Client: The site I'm looking at has a tryptophan on a helix, with greasy side chains and lysines nearby. The target is an archaeal addiction module protein, and the binder is a nanobody.

Target sequence: MNKKIRVQDVFKSDLIPPNEINIMEMWLNSRVEKLEKLSDEKLKTLGERDKYSPDSKLAREILYRRNQK

Starting nanobody: QVQLQESGGGLEQAGDSLRLSCAASGLTSSSILMGWFRQAPGKEREFVAYIDWDDGTTYYTNSVKGRFTISRDNAKNTVYLQMNSLKPEDTAVYYCARRDFRLVGGRLVPTQYWGQGTQVTVSS

Computed backbone of the complex, before any changes:
């Protein structure tokens, strides 16, 4: 089963208005798709660069899931 | 403090074009979304378009695809909405919107900023 990063895995989604959840899912999927192309080394660097950014959080989440085998 | 200033609204005929602008101050975060929502009388505010400020990826609600184009000017911290082939159902107050994210307790917490709105009216 493919481990998909979901809005609730990344966001405090109770703070997102219900009518905006679809756009947040679209943004998340697009951003994850781009980040998944990066090497583990580049993801680690991105995860350490700005610990408060969405990309840093997503990079750390992608690395975590890659190591779940 | 984030501030959003819209301009460019007005009265148009169906089939005409109109360009909205939104100048933003305080854009210091990466990975933010800027764009437009609209609210027609008696309806809830609805998403129109977003642009990812970092990589330029665009997102549109289905009813405006092919007619509206969102773009940005990073040097001016300004987002634009080019509205072509206007229809009476596009009549609404258009709000500039900015979505920021902060990491709190391992989760991203979204913050939404709104402009004051600009009226777009399209007559048949």
């Amino acid at each position: 089963m493919n481990k998909k990063i979901r809005v609730q895995d990344v966001f405090k989604s109770d703070l997102i208005p219900p009518n905006e959840i679809n756009i947040m899912e679209m943004w998340l999927n697009s951003r994850v798709e781009k980040l998944e192309k990066l090497s583990d080394e580049k993801l680690k660097t991105l995860g350490e660069r700005d610990k408060y950014s969405p990309d840093s959080k997503l990079a750390r989440e992608i690395l975590y899931r890659r190591n779940q085998k | 403090q984030v501030q959003l200033q819209e301009s460019g609204g007005g009265l148009e005929q169906a089939g005409d074009s109109l360009r909205l602008s939104c100048a933003a101050s305080g854009l210091t975060s990466s990975s933010i979304l800027m764009g437009w929502f609209r609210q027609a009388p008696g309806k809830e505010r609805e998403f129109v378009a977003y642009i990812d400020w970092d990589d330029g990826t665009t997102y549109y609600t289905n009813s405006v695809k092919g007619r509206f184009t969102i773009s940005r000017d990073n040097a001016k911290n300004t987002v634009y909405l080019q509205m072509n082939s206007l229809k009476p159902e596009d009549t609404a107050v258009y709000y500039c919107a900015r979505r920021d994210f902060r990491l709190v307790g391992g989760r991203l917490v979204p913050t939404q900023y709104w402009g004051q709105g600009t009226q777009v009216t399209v007559s048949s």

How do they meet?

Consultant: Every structure and binding change here comes from computer prediction, not experiment. Numbering is sequential along each chain, without an antibody scheme. That tryptophan, the target's Trp27, touches all three CDR loops. CDR2 also faces target Arg31 and Lys34, while CDR3 reaches target Val10, Phe11, Pro54 and Lys57.

Client: What happens with L103M and R107Y, both in CDR3?

Consultant: Predicted affinity is about the same. Met103 keeps leucine's contact with target Lys57 but loses Tyr52. Tyr107 adds target Asp9 and Val10 to arginine's partners, Phe11 and Lys12. Gains and losses may cancel, and the starting design remains the baseline.

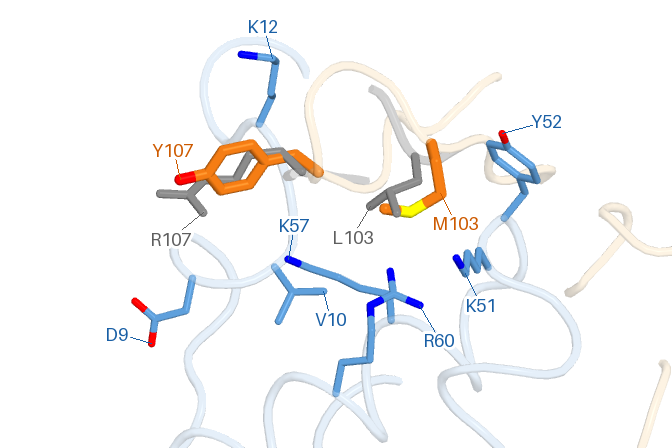
R107Y and L103M near target Val10, Lys12, Tyr52 and Lys57, with old side chains gray, new ones orange and target residues blue. In every panel, a dashed line is a polar contact in that particular model; the text counts only contacts that most of the models share.

Client: And T57I in CDR2, with L108S?

Consultant: It is predicted to bind worse, with no reliable pose. Isoleucine cannot make Thr57's side-chain hydrogen bond to target Lys34, and serine is small and polar where Leu108 lies against target Val10, Phe11, Pro54 and Lys57. Either could matter.

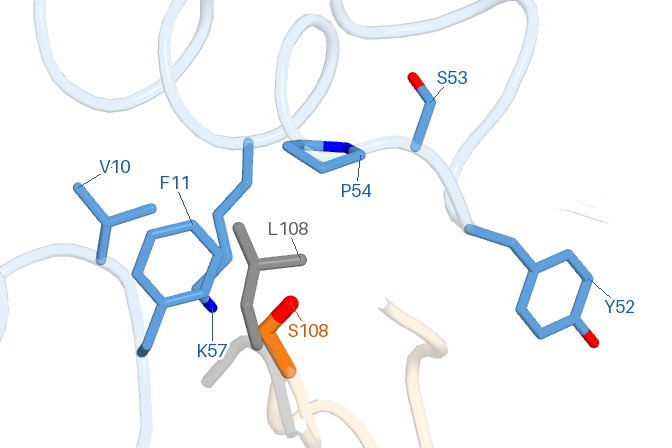
L108S with target Val10, Phe11, Pro54 and Lys57.

Client: What about R102Y and L103K in CDR3?

Consultant: Predicted affinity is essentially unchanged. Neither side chain at 102 touches the target consistently. Lys103 keeps target Tyr52 but loses Lys57 and brings its positive charge near Lys51, apparently at little net cost. The baseline stays.

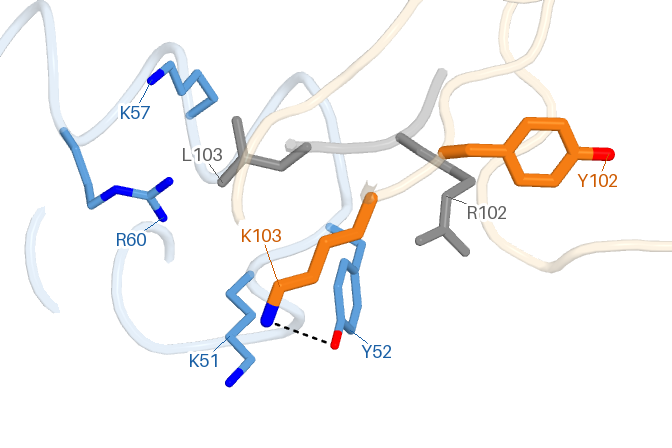
L103K and R102Y with target Lys51, Tyr52 and Lys57.

Client: Further along that loop, R107Y, V109S and P110A?

Consultant: This variant is predicted to bind better and becomes the baseline. Tyr107 retains target Phe11 and Lys12, while the smaller Ser109 and Ala110 let go of target Leu15 and only graze Phe11. The binder's Leu108 now reaches Trp27. Removing proline may let the loop settle differently, but no substitution is isolated.

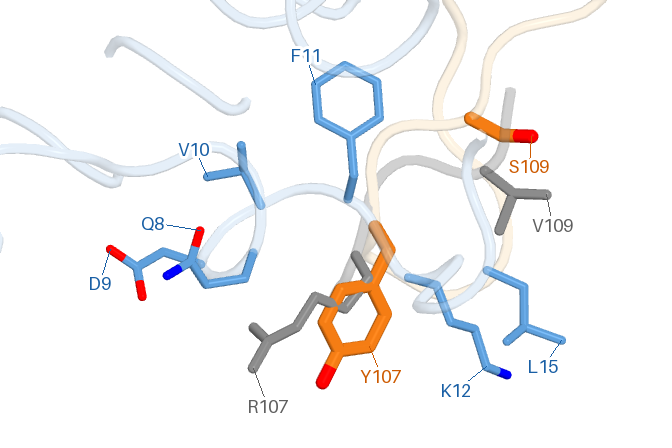
R107Y and V109S with target Phe11, Lys12 and Leu15.

Client: How do R102V, L103I and L108K fare?

Consultant: Predicted affinity is far lower, and the complex has no dependable pose. Position 102 scarcely touches the target, and isoleucine keeps 103 hydrophobic. I suspect Lys108, which would put a charge into leucine's greasy site beside target Lys57.

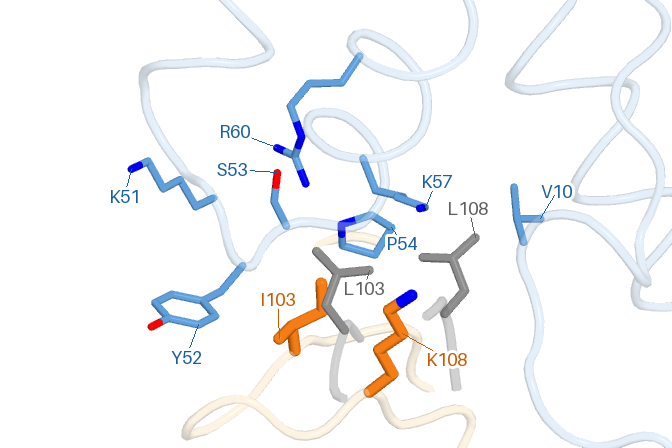
L108K and L103I, laid onto the earlier design's pose, with target Val10, Tyr52, Pro54 and Lys57.

Client: What of S31K and L33H in CDR1, plus G106Y in CDR3?

Consultant: They are predicted to bind far worse, with no trustworthy pose. In the baseline, Ser31 touches target Pro54, Leu33 rests on Trp27, and Gly106's backbone hydrogen-bonds to Lys57. Added bulk or polarity could disturb any of these.

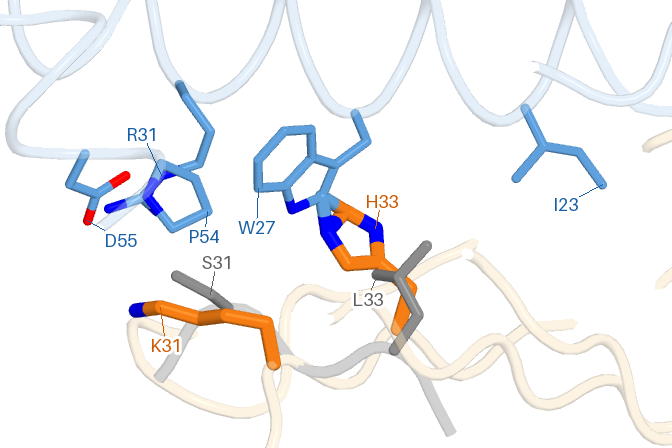
S31K and L33H with target Trp27, Arg31 and Pro54.

Client: D52I in CDR2, together with L103Q?

Consultant: Predicted affinity holds roughly level, so neither is kept. Ile52 trades a salt bridge with target Arg31 for packing against Trp27. Gln103 keeps leucine's partners and adds hydrogen bonds to target Arg60 and the backbone from Lys51 to Ser53. Extra hydrogen bonds need not help, since polar groups give up water to form them.

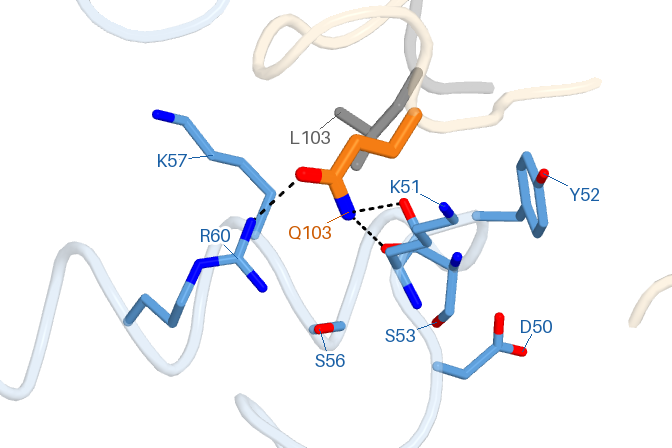
L103Q with target Lys51, Tyr52, Ser53 and Arg60.

Client: And the CDR3 pair L103M and L108I?

Consultant: Predicted affinity is higher, making this the new baseline. Met103 adds target Ser53 and Pro54 to Tyr52 and Lys57. Ile108 keeps all of leucine's contacts, including the backbone hydrogen bond to target Val10, and also reaches Leu58. Fuller hydrophobic packing is a plausible reason, though L103M brings no net gain in its earlier pairing.

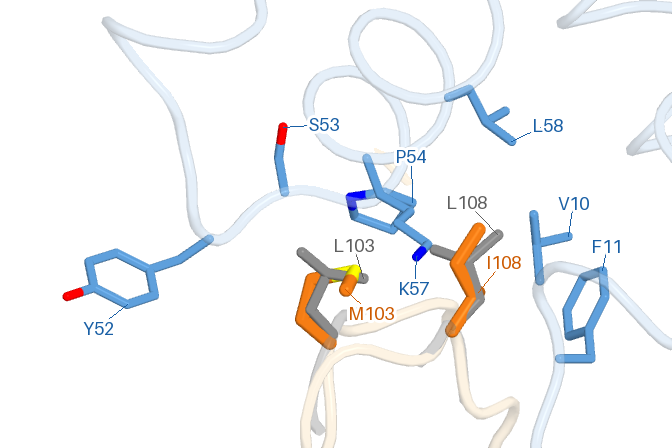
L108I and L103M with target Val10, Phe11, Tyr52, Pro54 and Leu58.

Client: What do L33Y in CDR1 and D55N in CDR2 do?

Consultant: The design is predicted to bind far worse, and its placement is uncertain. Tyrosine may crowd target Trp27 where leucine fits, and neutral asparagine cannot keep the binder's Asp55 salt bridge to target Lys34.

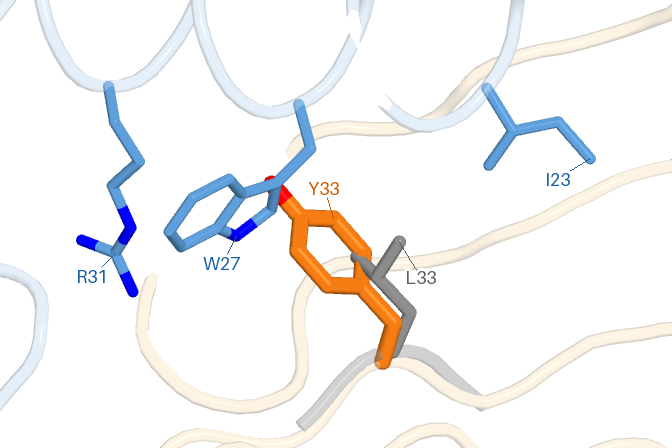
L33Y, laid onto the earlier design's pose, with target Ile23, Trp27 and Arg31.

Client: Suppose CDR3 takes R99I, F101L and I108E.

Consultant: Predicted affinity is lower, and the pose shifts. Ile99 loses the salt bridge to target Glu20, and Leu101 leaves Trp27 for Pro54. Glu108 forms a salt bridge with target Lys57 but abandons isoleucine's other contacts, probably a poor exchange.

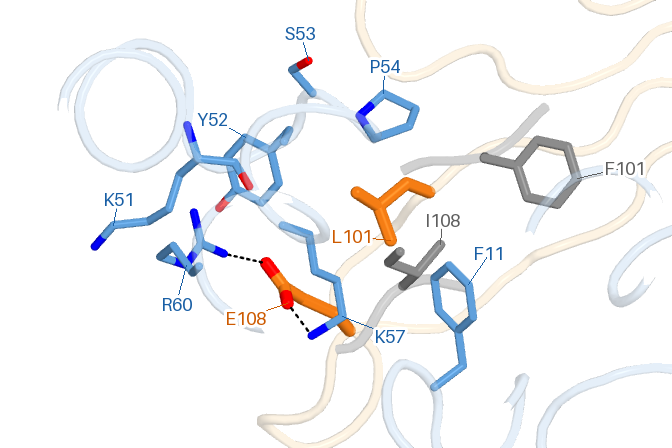
I108E and F101L with target Phe11, Pro54 and Lys57.

Client: How about D55W, F101I and S109D?

Consultant: That combination is predicted to bind worse. Trp55 lies against target Arg31 and Lys34 without aspartate's salt bridge. Ile101 keeps target Trp27 but loses Phe11, and Asp109 newly touches the greasy Leu15. The lost charge pair or aromatic ring could each contribute.

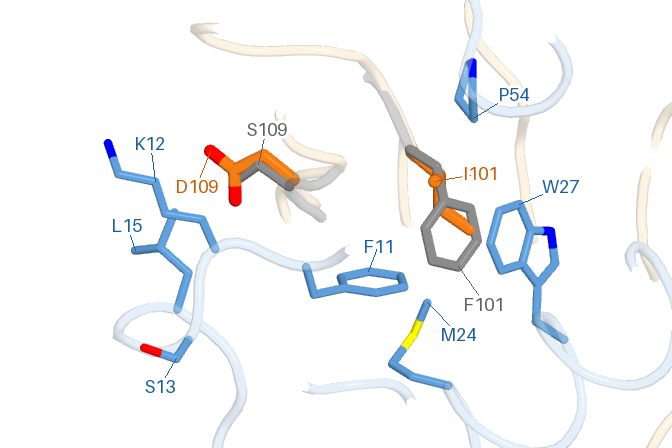
F101I and S109D with target Phe11, Leu15, Met24 and Trp27.

Client: I108D with A110S?

Consultant: Predicted affinity is far lower. Position 110 only brushes the target either way. Asp108 pairs with target Lys57 but gives up the hydrophobic cluster and the Val10 backbone bond. As with glutamate, a salt bridge seems no replacement for that packing.

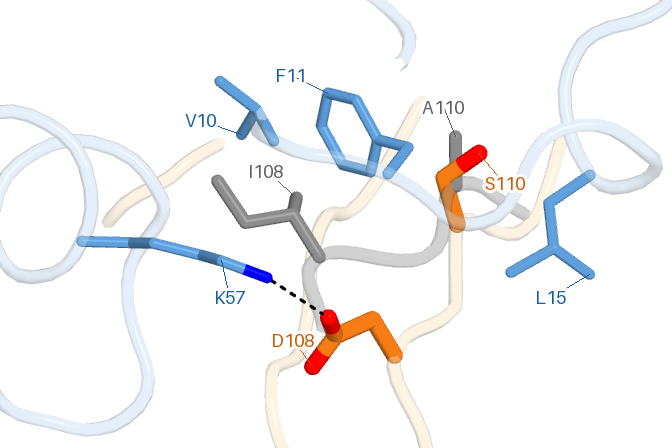
I108D and A110S, with the old binder laid onto the new pose, near target Val10, Phe11 and Lys57.

Client: What comes of L33F, Y107E and I108M?

Consultant: The variant is predicted to bind far worse. Phe33 still meets target Trp27. Glu107 keeps target Lys12 but loses Phe11. Met108 preserves isoleucine's packing partners, yet its backbone bond to Val10 goes, as does Gly106's to Lys57. Touching the same residues may not mean fitting equally well.

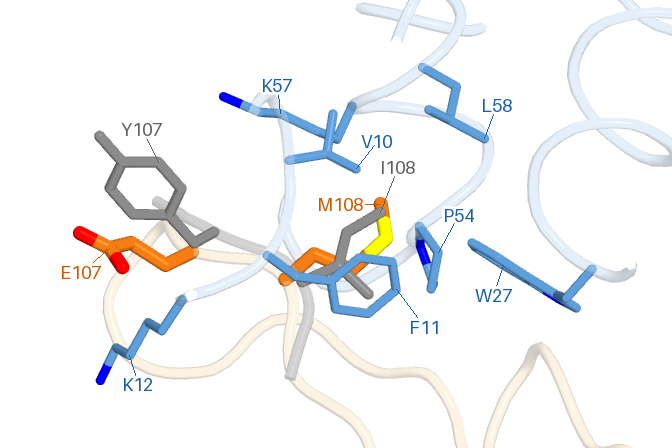
I108M and Y107E with target Val10, Phe11, Lys12 and Lys57.

Client: And Y107D with I108L?

Consultant: Again, predicted affinity is far lower. Asp107 loses target Phe11, and Leu108 retains only Phe11 and Pro54. Leucine serves at 108 in earlier baselines, so I suspect the aspartate, perhaps because it unseats this stretch of loop.

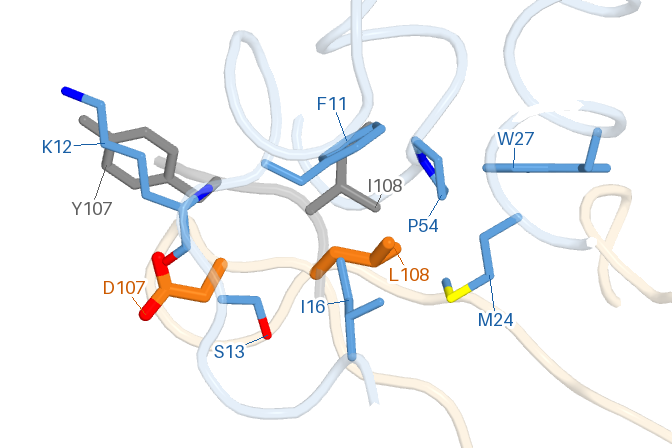
I108L and Y107D with target Phe11, Lys12 and Pro54.

Client: What about S31G in CDR1 and D54N in CDR2?

Consultant: The pair is predicted to bind worse. Gly31 loses only a glancing contact with target Pro54. Asn54 drops the salt bridge to target Arg31, and the binder's Asp52 loses its own too. Leaving that arginine without either partner is the likelier cost.

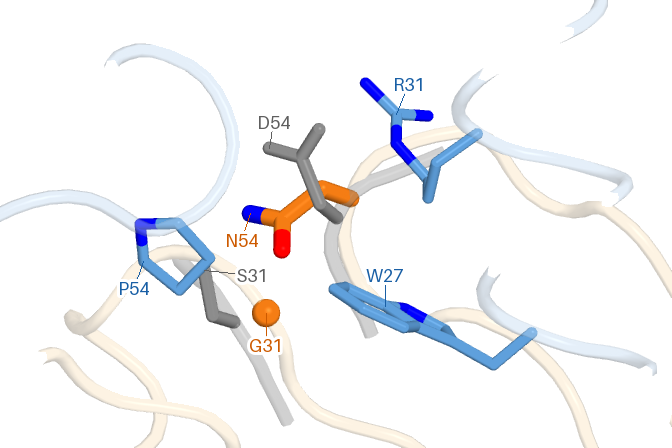
S31G and D54N with target Trp27, Arg31 and Pro54.

Client: Take S30G, Y59G and I108F, one in each CDR.

Consultant: Predicted affinity is far lower. The binder's Ser30 has little contact to lose, and Phe108 keeps isoleucine's contacts. Gly59, however, gives up tyrosine's packing against target Met26 and Ser30 and its hydrogen bond to that serine. The missing ring is my main suspect, though Phe108's bulk may contribute.

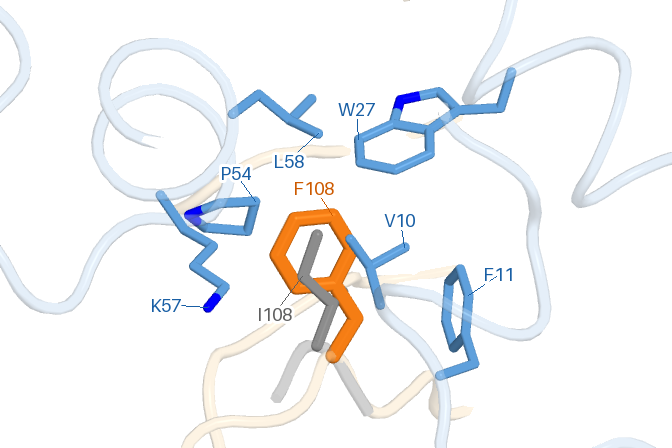
I108F with target Val10, Phe11, Trp27 and Leu58.

Client: And Y59W with R99E?

Consultant: This is predicted to bind better and becomes the baseline. Trp59 covers target Met26 and Ser30 without tyrosine's hydrogen bond. Glu99 touches target Ile23 but replaces a salt bridge with a like charge near Glu20, which the binder's Gln112 now contacts. The larger ring may outweigh that repulsion, but the contacts don't clearly explain the gain.

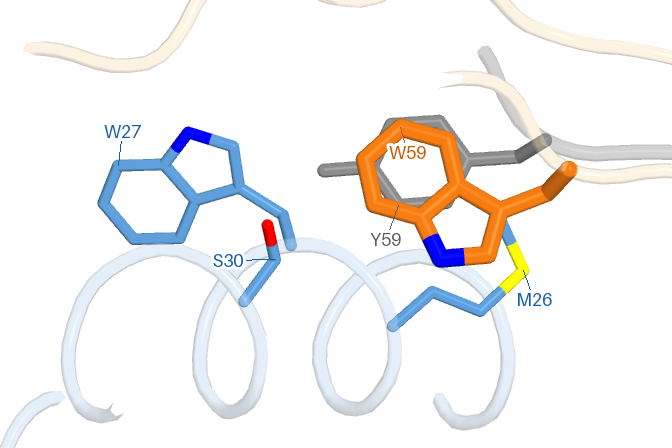
Y59W with target Met26, Trp27 and Ser30.

Client: What happens with L33I, F101I and I108V?

Consultant: It is predicted to bind far worse. Ile33 stays on target Trp27, but Ile101 loses Phe11, and the shorter Val108 keeps only Pro54. All three are hydrophobic, which suggests size and shape matter too.

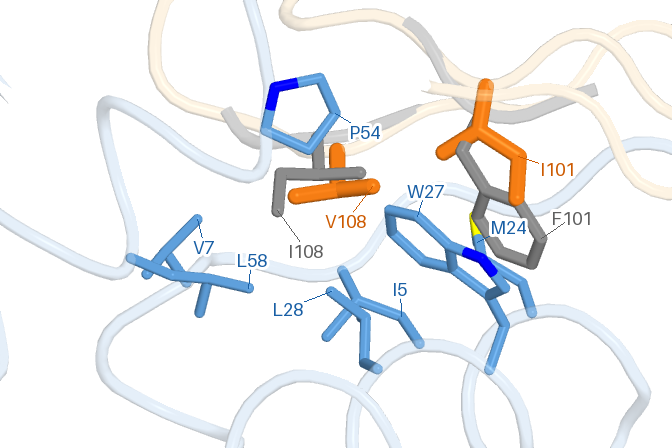
I108V and F101I with target Trp27, Pro54 and Leu58.

Client: And F101K, M103L and Y107T in CDR3?

Consultant: Predicted affinity is far lower. Lys101 still touches target Phe11 and Trp27, but puts a charge between their rings. Leu103 loses target Pro54, and Thr107 loses Phe11 and hardly reaches Lys12. Removing two aromatic side chains probably costs the most.

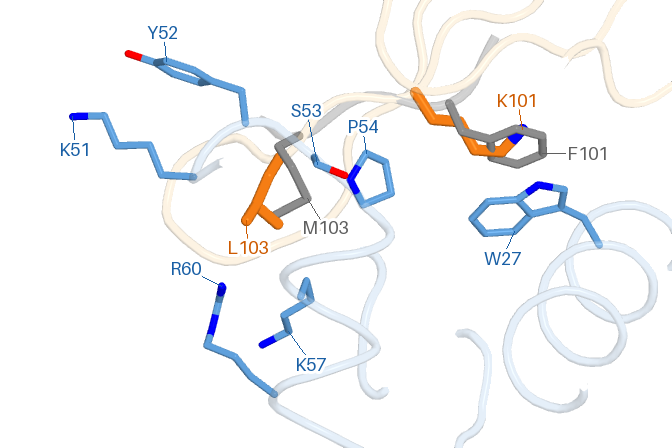
M103L and F101K with target Trp27, Tyr52, Pro54 and Lys57.

Client: Which design comes out best overall?

Consultant: The one carrying Y59W, R99E, L103M, R107Y, L108I, V109S and P110A. It is predicted to bind far better than the start, with moderate confidence in the modelled interface.

Final nanobody: QVQLQESGGGLEQAGDSLRLSCAASGLTSSSILMGWFRQAPGKEREFVAYIDWDDGTTWYTNSVKGRFTISRDNAKNTVYLQMNSLKPEDTAVYYCAREDFRMVGGYISATQYWGQGTQVTVSS

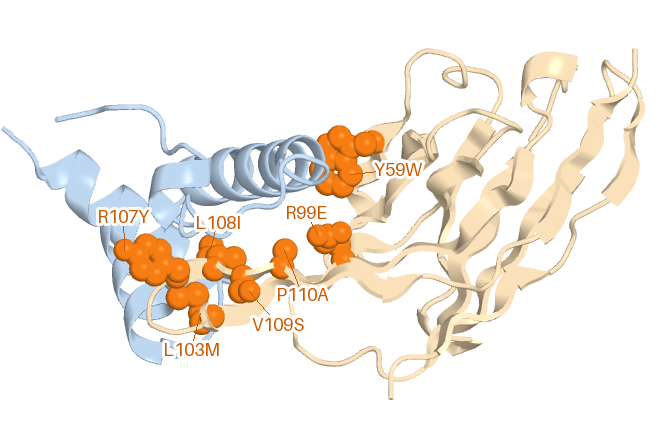
The whole final complex, with the target pale blue, the binder pale orange and side chains that differ from the start as orange spheres.

Client: So what does this target want?

Consultant: The predictions favor a closely fitted hydrophobic center, though every trial combines substitutions, so individual preferences are inferences. Binder position 108 suits isoleucine, or leucine, against target Val10, Phe11, Trp27, Pro54 and Leu58, with a backbone bond to Val10. Phe101 and Leu33 cover target Trp27, Tyr107 lies along Phe11 and Lys12, and a large aromatic at 59 covers Met26 and Ser30. At the edge, they favor the binder's Asp54 and Asp55 facing target Arg31 and Lys34. Position 103 is more permissive, with methionine in the best design, and 109 and 110 can be small.

They weigh against charged or small side chains at 108, acids at 107, replacing Phe101 or Leu33, removing the ring at 59, and trading central packing for a salt bridge.